Q: A lysine on one of the target's strands meets a pair of aspartates from an antibody light chain. The target is a bacterial DUF3301 domain-containing protein, and the binder is an Fv.

Target sequence: MNPTEGLLLAGLAGLGVFWWDGLQKRELALQAARRVCEQAGVQFLDDTVALRKMALRRDPDMRARVYREYSFEYSSVGDDRQAGRVYLLGNKLLSADLLS

Starting Fv: VH: QVQLVQSGAEVKKPGASVKVSCKASGYTFTDYSINWVRQATGQGLEWMGWMNPEDGDTGYAQKFQGRVTMTRNTSISTAYMELSSLRSEDTAVYYCARTHYEYLEYLFHGMDVWGQGTTVTVSS VL: QSVLTQPPSVSAAPGQKVTISCSGSSSLIAGNAVYWYQQLPGTAPKLLIYSDDDRPSGIPDRFSGSKSGTSATLGITGLQTGDEADYYCGTTGSSSNPGLVFGGGTKLTVL

The two are predicted to dock like this:
């Protein structure tokens, strides 16, 4: 394998890891949205979870972490659509919020 | 290195106003929200409101809505809290505190840097 | 009337361990990051634990946080007399009600 081929393969592996990390974070957001809706007695509307923001933020240890903000929708009375938000910093849930 | 330094103790009469200052140093003042928290003697912590230094936006606890004003002067990295129509039950230590994440849209964070506190005594 | 409930006091001997609980509704505890603050007598509060279980730089690992269901817990091992303080839990509010919420505080006495 020449050096150029090695760099291309390393780049593809890096993209795969980044993609996999994004899938894991979306799953965390989906679980948080579902849990908040179940606890509030409202109906979580499946397949509405979407990434709204991604940014770099620092924690108290001055470590940079990826902040992600997701939207989702829920129904409180069965015929409405209400907005919700999930806020993640790295693997940590900051908040899951049912906007009215 | 990162610190918040507050103005000195105040003694006020009922009906007066007080304005407490909070000077930030060691970090970029506009990147972090400032919260104000008070504590009466022998009591717990009570959140009063937040202020975003970048645009001056605020959110106040309902208990203080109409009596509190939170402002800043970005050129000197200083936040202010003014509480009007003071009563004896407003006697407390007032703290400013910075959020621990650079996040200016929502208050999701604890407070990692606290000022030393400003004692405000309201008595006749 | 705190929406986050802490025991008013706990005590233990030096070298032992204690836990301090923080209970609230599922929307407060399960839906939000939980923070812990230490307030030594006559001083400002100090951040002890953030995001449920993370320690800021400079906080020894004998302090730990955990969260399960509607309850968060601060654990302190190897108790020292210098740990005698008031301890507060807190959560953040929502975008529609962006307040911070504190527990009533727990006084730790080291006997």
């Amino acid at each position: 394998m020449n050096p150029t081929e090695g760099l291309l393969l390393a780049g593809l592996a890096g993209l795969g890891v980044f993609w996999w990390d994004g899938l894991q974070k979306r799953e965390l957001a989906l679980q948080a949205a579902r849990r908040v809706c179940e606890q509030a007695g409202v109906q979580f509307l499946d397949d509405t979870v979407a990434l709204r923001k991604m940014a770099l933020r620092r924690d108290p240890d001055m470590r940079a972490r990826v902040y992600r903000e997701y939207s989702f929708e829920y129904s409180s009375v069965g015929d409405d659509r209400q907005a919700g938000r999930v806020y993640l910093l790295g693997n940590k849930l900051l908040s899951a919020d049912l906007l009215s | 290195q990162v610190q918040l330094v507050q103005s000195g103790a105040e003694v006020k009469k009922p009906g007066a106003s007080v304005k407490v200052s909070c000077k930030a140093s060691g970090y970029t003042f506009t990147d972090y929200s400032i919260n104000w928290v008070r504590q009466a003697t022998g009591q717990g912590l009570e959140w009063m409101g937040w202020m975003n230094p970048e645009d001056g936006d605020t959110g106040y606890a309902q208990k203080f809505q109409g009596r509190v004003t939170m402002t800043r002067n970005t050129s000197i990295s200083t936040a202010y809290m003014e509480l009007s129509s003071l009563r004896s039950e407003d006697t407390a230590v007032y703290y400013c505190a910075r959020t621990h994440y650079e996040y200016l849209e929502y208050l999701f964070h604890g407070m990692d840097v606290w000022g030393q506190g400003t004692t405000v005594t309201v008595s006749s | 009337q705190s929406v986050l409930t802490q025991p008013p006091s706990v005590s233990a001997a030096p070298g032992q361990k204690v836990t301090i609980s923080c209970s609230g509704s599922s929307s407060l505890i399960a839906g939000n990051a939980v923070y812990w603050y230490q307030q030594l007598p006559g001083t400002a509060p100090k951040l002890l634990i953030y995001s449920d279980d993370d320690r800021p730089s400079g906080i020894p690992d004998r302090f730990s946080g955990s969260k399960s269901g509607t309850s968060a817990t601060l654990g302190i091992t190897g108790l020292q007399t210098g740990d005698e303080a008031d301890y507060y839990c807190g959560t953040t509010g929502s975008s529609s009600n962006p307040g911070l919420v504190f527990g009533g505080g727990t006084k730790l006495t080291v006997l």

How should I read the comparisons?

A: Every structure and change in binding here is a computed prediction rather than an experimental observation. H: and L: mark the binder's heavy and light chains, and target residues have no prefix. Numbering is sequential along each chain. Each trial is compared with the incumbent, the best design so far.

Q: What happens with H:Tyr101→Trp and L:Ser57→Asp?

A: Predicted binding is weaker. In the starting design, H:Tyr101 of CDR-H3 rests against Asp59 and Leu89, while L:Ser57 of CDR-L2 makes a backbone hydrogen bond to Asp61. A bulkier ring might fit poorly, or the new carboxylate might repel Asp61, but the variant has no reliable placement to check.

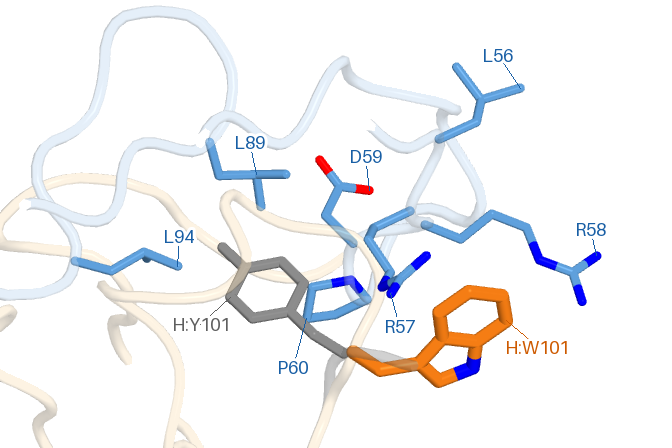
H:Tyr101→Trp is overlaid on the earlier pose near Asp59, Pro60 and Leu89, with the old side chain gray, the new one orange and target residues blue. Here and below, any dashes link polar atoms that lie close in one sampled model; the discussion ignores those that don't recur across predictions.

Q: And L:Asp53→Tyr with L:Ser94→Lys?

A: The calculation disfavors the pair. Tyrosine cannot keep the salt bridge from L:Asp53 to Lys92. L:Ser94 lies against Asp97, where lysine looks plausible, but the modelled complex is too uncertain to show any new pairing.

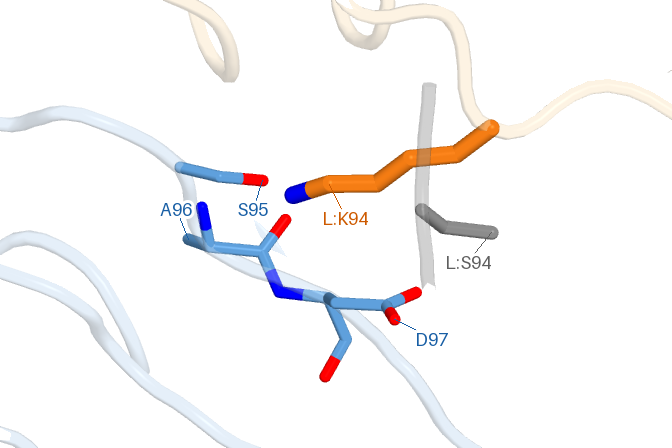
L:Ser94→Lys is overlaid on the earlier pose beside Ser95, Ala96 and Asp97.

Q: How about H:Tyr101→Ser with H:Glu105→Tyr?

A: Predicted affinity decreases. Serine gives up the ring that meets Asp59 and Leu89. Replacing H:Glu105 removes a like charge near Glu69, but also a salt bridge to Lys53. No dependable pose emerges, and neither mutation can be singled out.

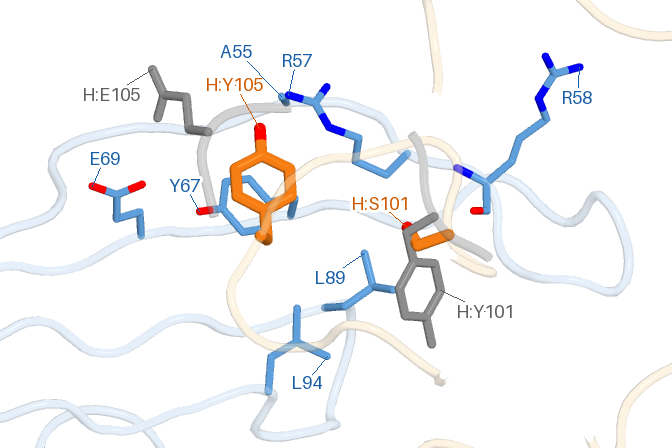
H:Tyr101→Ser and H:Glu105→Tyr are superimposed on the earlier pose with Tyr67, Glu69 and Leu89.

Q: What do L:Arg55→Asp and L:Ser96→Gly do?

A: This variant is predicted to bind more weakly. The original residues only graze Asp61 and Asp97, respectively, and the new arrangement is unresolved, so contacts explain little. Charge reversal near Asp61 or a looser CDR-L3 could contribute.

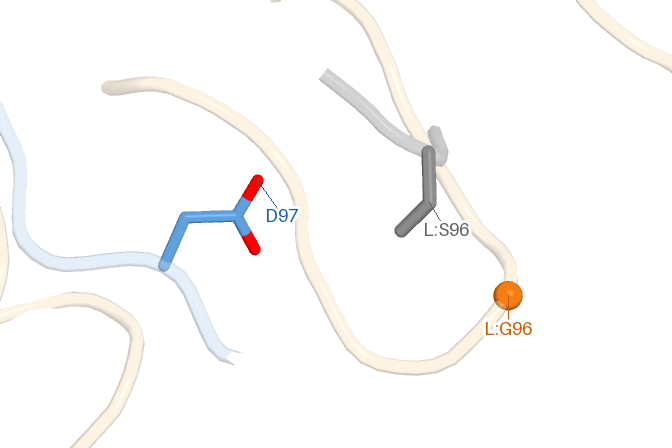
L:Ser96→Gly appears on the earlier pose next to Asp97.

Q: Suppose H:Tyr101→Asp comes with H:Tyr103→Phe?

A: Predicted binding is weaker. Aspartate replaces an aromatic ring with a negative charge beside Asp59 and nonpolar Leu89, probably a poor match. Phenylalanine retains the ring that H:Tyr103 sets against Tyr67, though the variant cannot be placed with confidence.

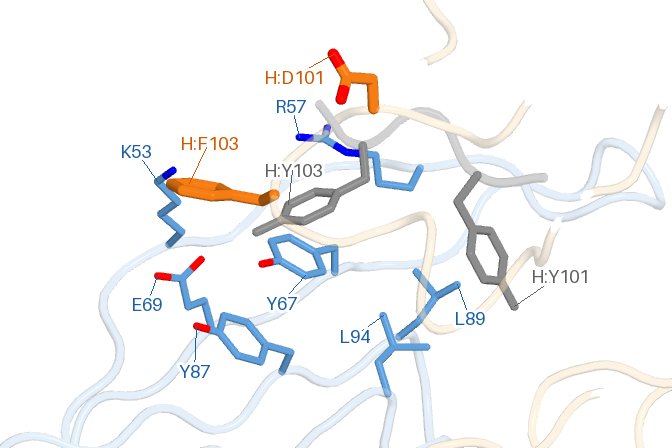
H:Tyr101→Asp and H:Tyr103→Phe are laid over the earlier pose near Tyr67, Leu89 and Leu94.

Q: What about H:Tyr32→Trp and L:Asp54→Tyr?

A: They are disfavored by the calculation. H:Tyr32 of CDR-H1 only brushes Arg58, whereas L:Asp54 forms salt bridges with Arg65 and Lys92. Losing that charge is a plausible cost, but the variant's own contacts are uncertain.

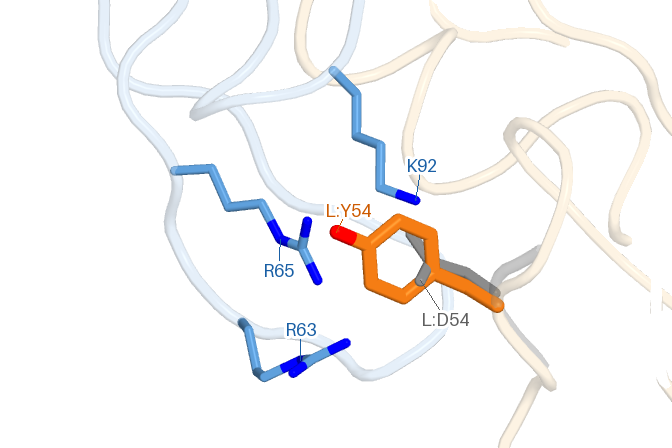
L:Asp54→Tyr is overlaid on the earlier pose among Arg63, Arg65 and Lys92.

Q: How does L:Asp53→Trp fare alone?

A: Predicted affinity decreases. A neutral indole cannot replace the carboxylate that pairs with Lys92. Although no trustworthy pose results, this isolated mutation suggests that the charge matters, or that tryptophan is too bulky.

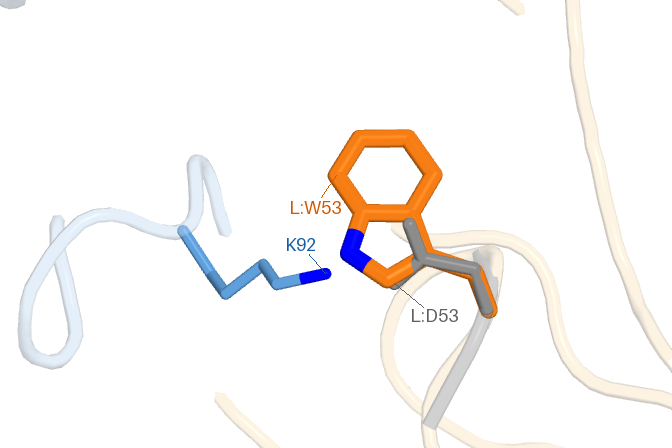
L:Asp53→Trp is set on the earlier pose beside Lys92.

Q: And L:Arg55→Tyr with L:Ser95→Met?

A: Binding is predicted to be weaker, so the starting design remains the incumbent. L:Arg55 hardly reaches Asp61, but L:Ser95 hydrogen-bonds to Asp97 through both backbone and side chain. Methionine lacks the hydroxyl, a possible explanation that the uncertain pose cannot confirm.

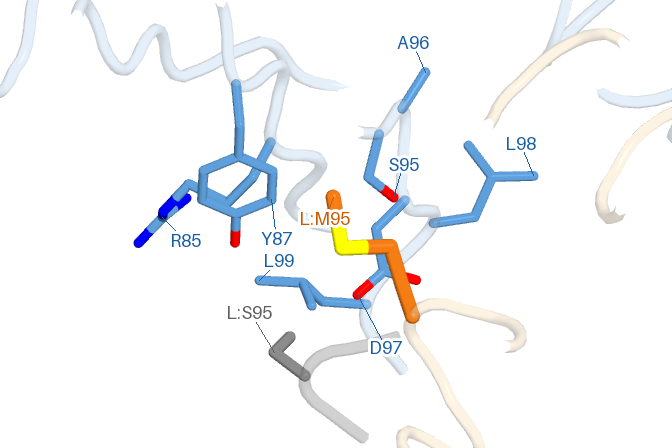
L:Ser95→Met is superimposed on the earlier pose near Asp97, Leu98 and Leu99.

Q: What does L:Gly31→Leu do?

A: It is predicted to bind more tightly and becomes the incumbent. This CDR-L1 position keeps its backbone-to-backbone hydrogen bond with Ala96, while the new side chain settles against Arg35 and Val36 on a helix. Leucine probably covers nonpolar surface that glycine leaves open. Elsewhere, H:Tyr103 gains a backbone hydrogen bond to Arg57, and L:Ser57 loses its bond to Asp61.

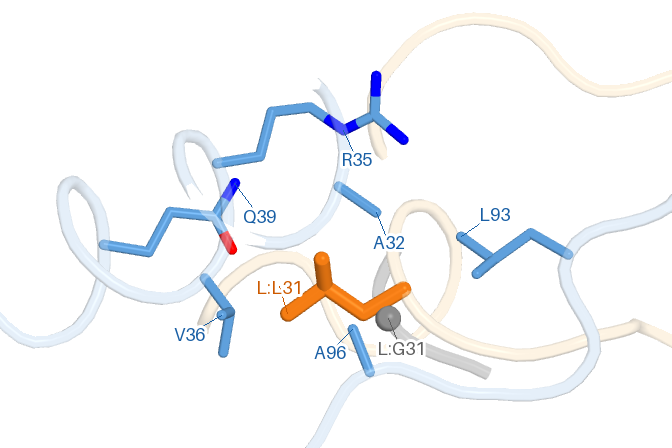
L:Gly31→Leu is shown with Arg35, Val36 and Ala96.

Q: What follows from H:Asp112→Ser and L:Ser96→Arg?

A: Predicted affinity increases, and both are carried forward. L:Ser96 has no persistent partner in the incumbent, but the longer arginine lies along Leu98 and hydrogen-bonds to Tyr74 and the backbone of Ser100. H:Ser112 gives up only a faint touch on Pro60. The arginine's reach may explain the gain, though the trial does not separate the mutations.

Meanwhile, L:Ser57 regains Asp61 and L:Ser95 meets Leu99, while H:Glu102 loses its salt bridge to Arg58 and L:Tyr50 its packing against Pro60.

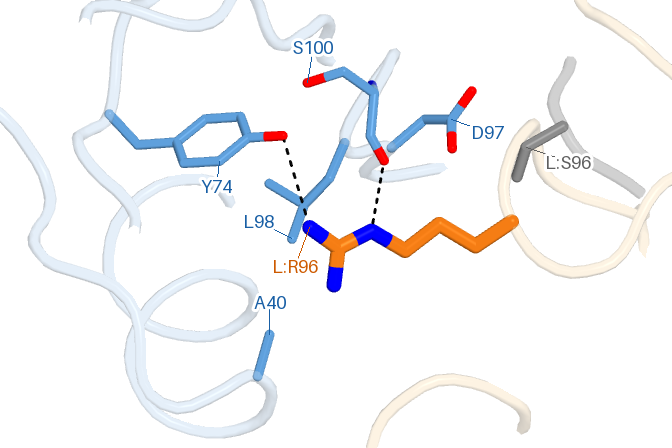
L:Ser96→Arg is shown with Tyr74, Leu98 and Ser100.

Q: How about H:Leu107→Ile?

A: Predicted binding is essentially unchanged, and the incumbent stays. Leucine leans on Tyr87, whereas the beta-branched isoleucine holds no lasting contact. Both L:Tyr50 and the like-charged L:Asp54 come near Asp59. The Tyr87 contact seems dispensable, or its loss is offset.

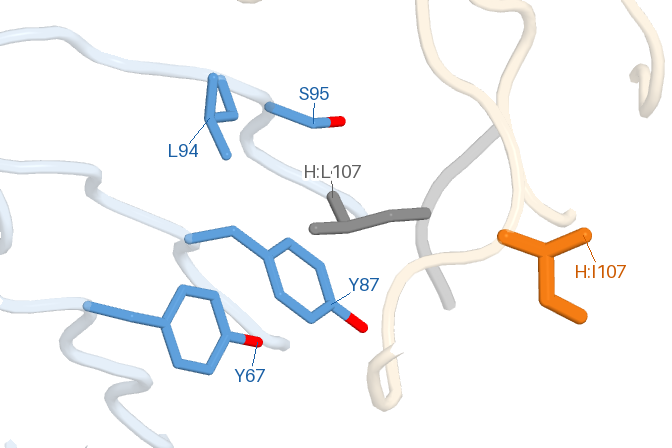
H:Leu107→Ile appears with Tyr67, Tyr87 and Leu94.

Q: What does L:Asp53→Trp do in this incumbent?

A: Predicted binding is far weaker, so aspartate stays. The salt bridge to Lys92 gives way to a glancing contact, and new packing between L:Arg96 and Ser100 does not compensate. A large ring appears to be a poor substitute for a complementary charge.

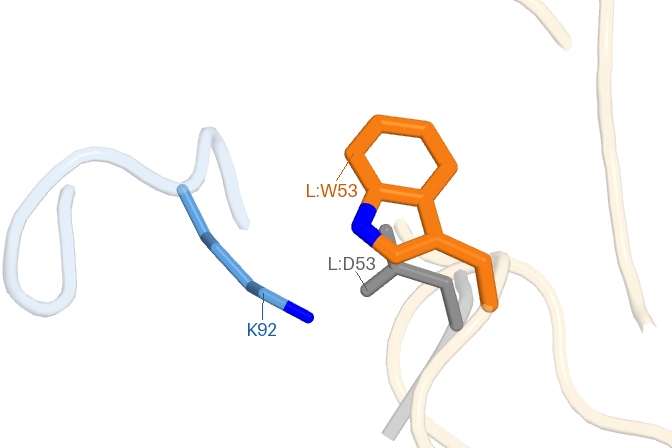
L:Asp53→Trp is shown beside Lys92.

Q: And H:His100→Ala with L:Ser26→Leu?

A: The calculation favors this pair, which joins the incumbent. H:His100 rests on Pro60, whereas alanine only skims Arg58, Asp59 and Pro60. In CDR-L1, leucine turns a marginal contact with Gln39 into packing.

H:Tyr101 now reaches Pro60, and H:Glu102 lies against Arg57 and hydrogen-bonds to the backbone of Arg58. The L:Tyr50 hydrogen bond to Asp59 and the L:Asp54 salt bridge to Arg65 disappear. Alanine may let CDR-H3 settle while leucine adds surface, but their shares are unknown.

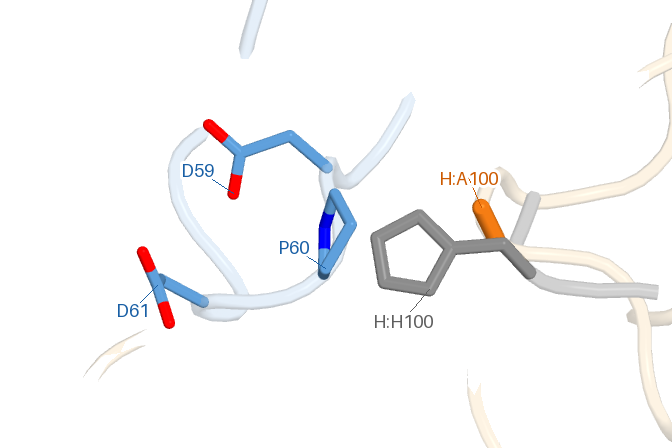
H:His100→Ala is shown with Asp59, Pro60 and Asp61.

Q: What happens with L:Ala33→Leu and L:Asp53→Gly?

A: Predicted affinity decreases sharply, and neither is kept. Leucine presses against Lys92 and Leu94, but alanine's backbone-to-backbone hydrogen bond with Leu94 is gone. Glycine also abandons the Lys92 salt bridge. Either loss could outweigh the added packing.

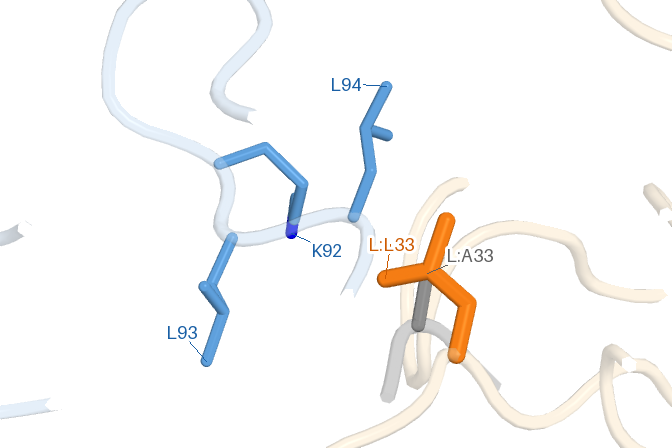
L:Ala33→Leu appears alongside Lys92, Leu93 and Leu94.

Q: How do H:Glu105→Gln and L:Arg55→His compare?

A: Predicted affinity is about level, so the incumbent stands. By now H:Glu105 only skirts Arg52, Lys53, Tyr67 and Glu69, and glutamine finds no steady partner. Histidine, like arginine, just grazes Asp61. Both positions seem peripheral in this pose.

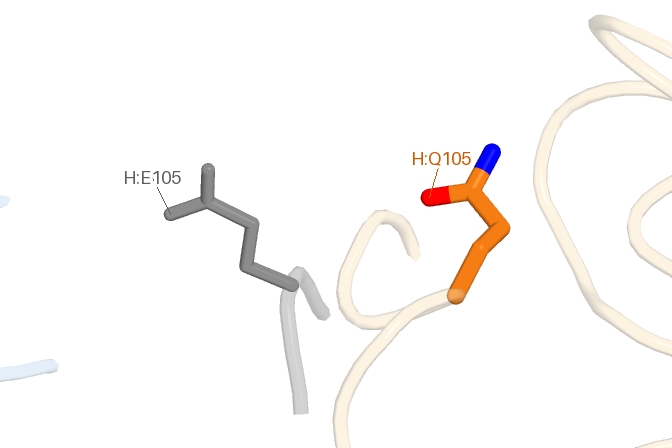
H:Glu105→Gln is shown with the old binder laid onto the new pose and no target residue close enough to draw.

Q: And H:Tyr103→Phe by itself?

A: The calculation shows no clear preference, and tyrosine stays. Either residue makes the backbone hydrogen bond to Arg57, which needs no hydroxyl. That points toward H:Tyr101→Asp as the liability in the earlier pairing, although the surrounding design differs.

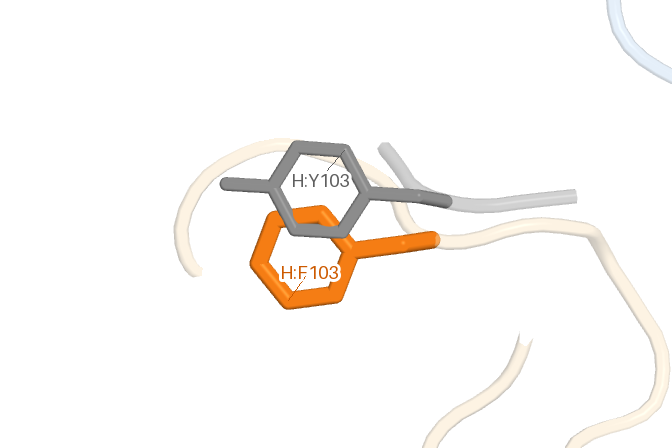
H:Tyr103→Phe is shown with no target residue near enough to draw.

Q: Which design comes out best overall?

A: The one carrying L:Ser26→Leu, L:Gly31→Leu, L:Ser96→Arg, H:His100→Ala and H:Asp112→Ser. Its predicted binding is far stronger than the starting design's, with moderate confidence in the modelled interface.

Its sequence: VH: QVQLVQSGAEVKKPGASVKVSCKASGYTFTDYSINWVRQATGQGLEWMGWMNPEDGDTGYAQKFQGRVTMTRNTSISTAYMELSSLRSEDTAVYYCARTAYEYLEYLFHGMSVWGQGTTVTVSS VL: QSVLTQPPSVSAAPGQKVTISCSGSLSLIALNAVYWYQQLPGTAPKLLIYSDDDRPSGIPDRFSGSKSGTSATLGITGLQTGDEADYYCGTTGSSRNPGLVFGGGTKLTVL

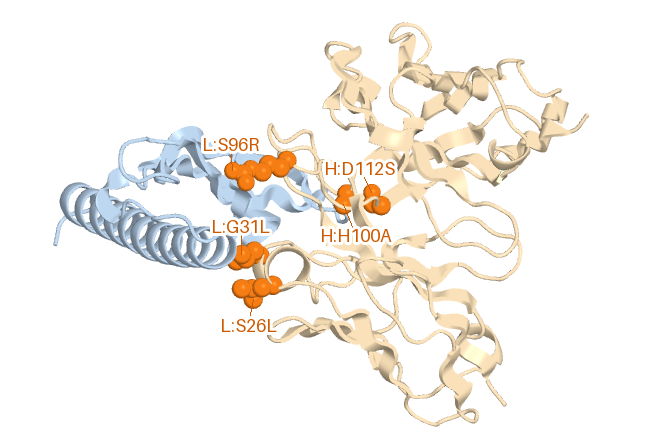
The whole final complex shows the target in pale blue and the binder in pale orange, with side chains that differ from the start as orange spheres.

Q: So what does this target want from a binder?

A: The predictions favor backbone pairing from L:Leu31 and L:Ala33 to Ala96 and Leu94, with leucines at L:31 and L:26 against the neighboring helix. Only L:Leu31 shows its benefit in isolation. They also favor carboxylates at L:53 and L:54 facing Lys92, a small hydrogen-bonding side chain at L:95 for Asp97, and a long arginine at L:96 reaching the backbone of Ser100. In CDR-H3, the preferred design has a small H:100, tyrosine at H:101 against Asp59, Pro60, Leu89 and Leu94, and H:Glu102 through H:Leu104 along Arg57.

The calculations argue most clearly against replacing L:Asp53. Substituting H:Tyr101, L:Asp54 or L:Ser95, or enlarging L:Ala33, is also disfavored, though that evidence comes only from paired mutations.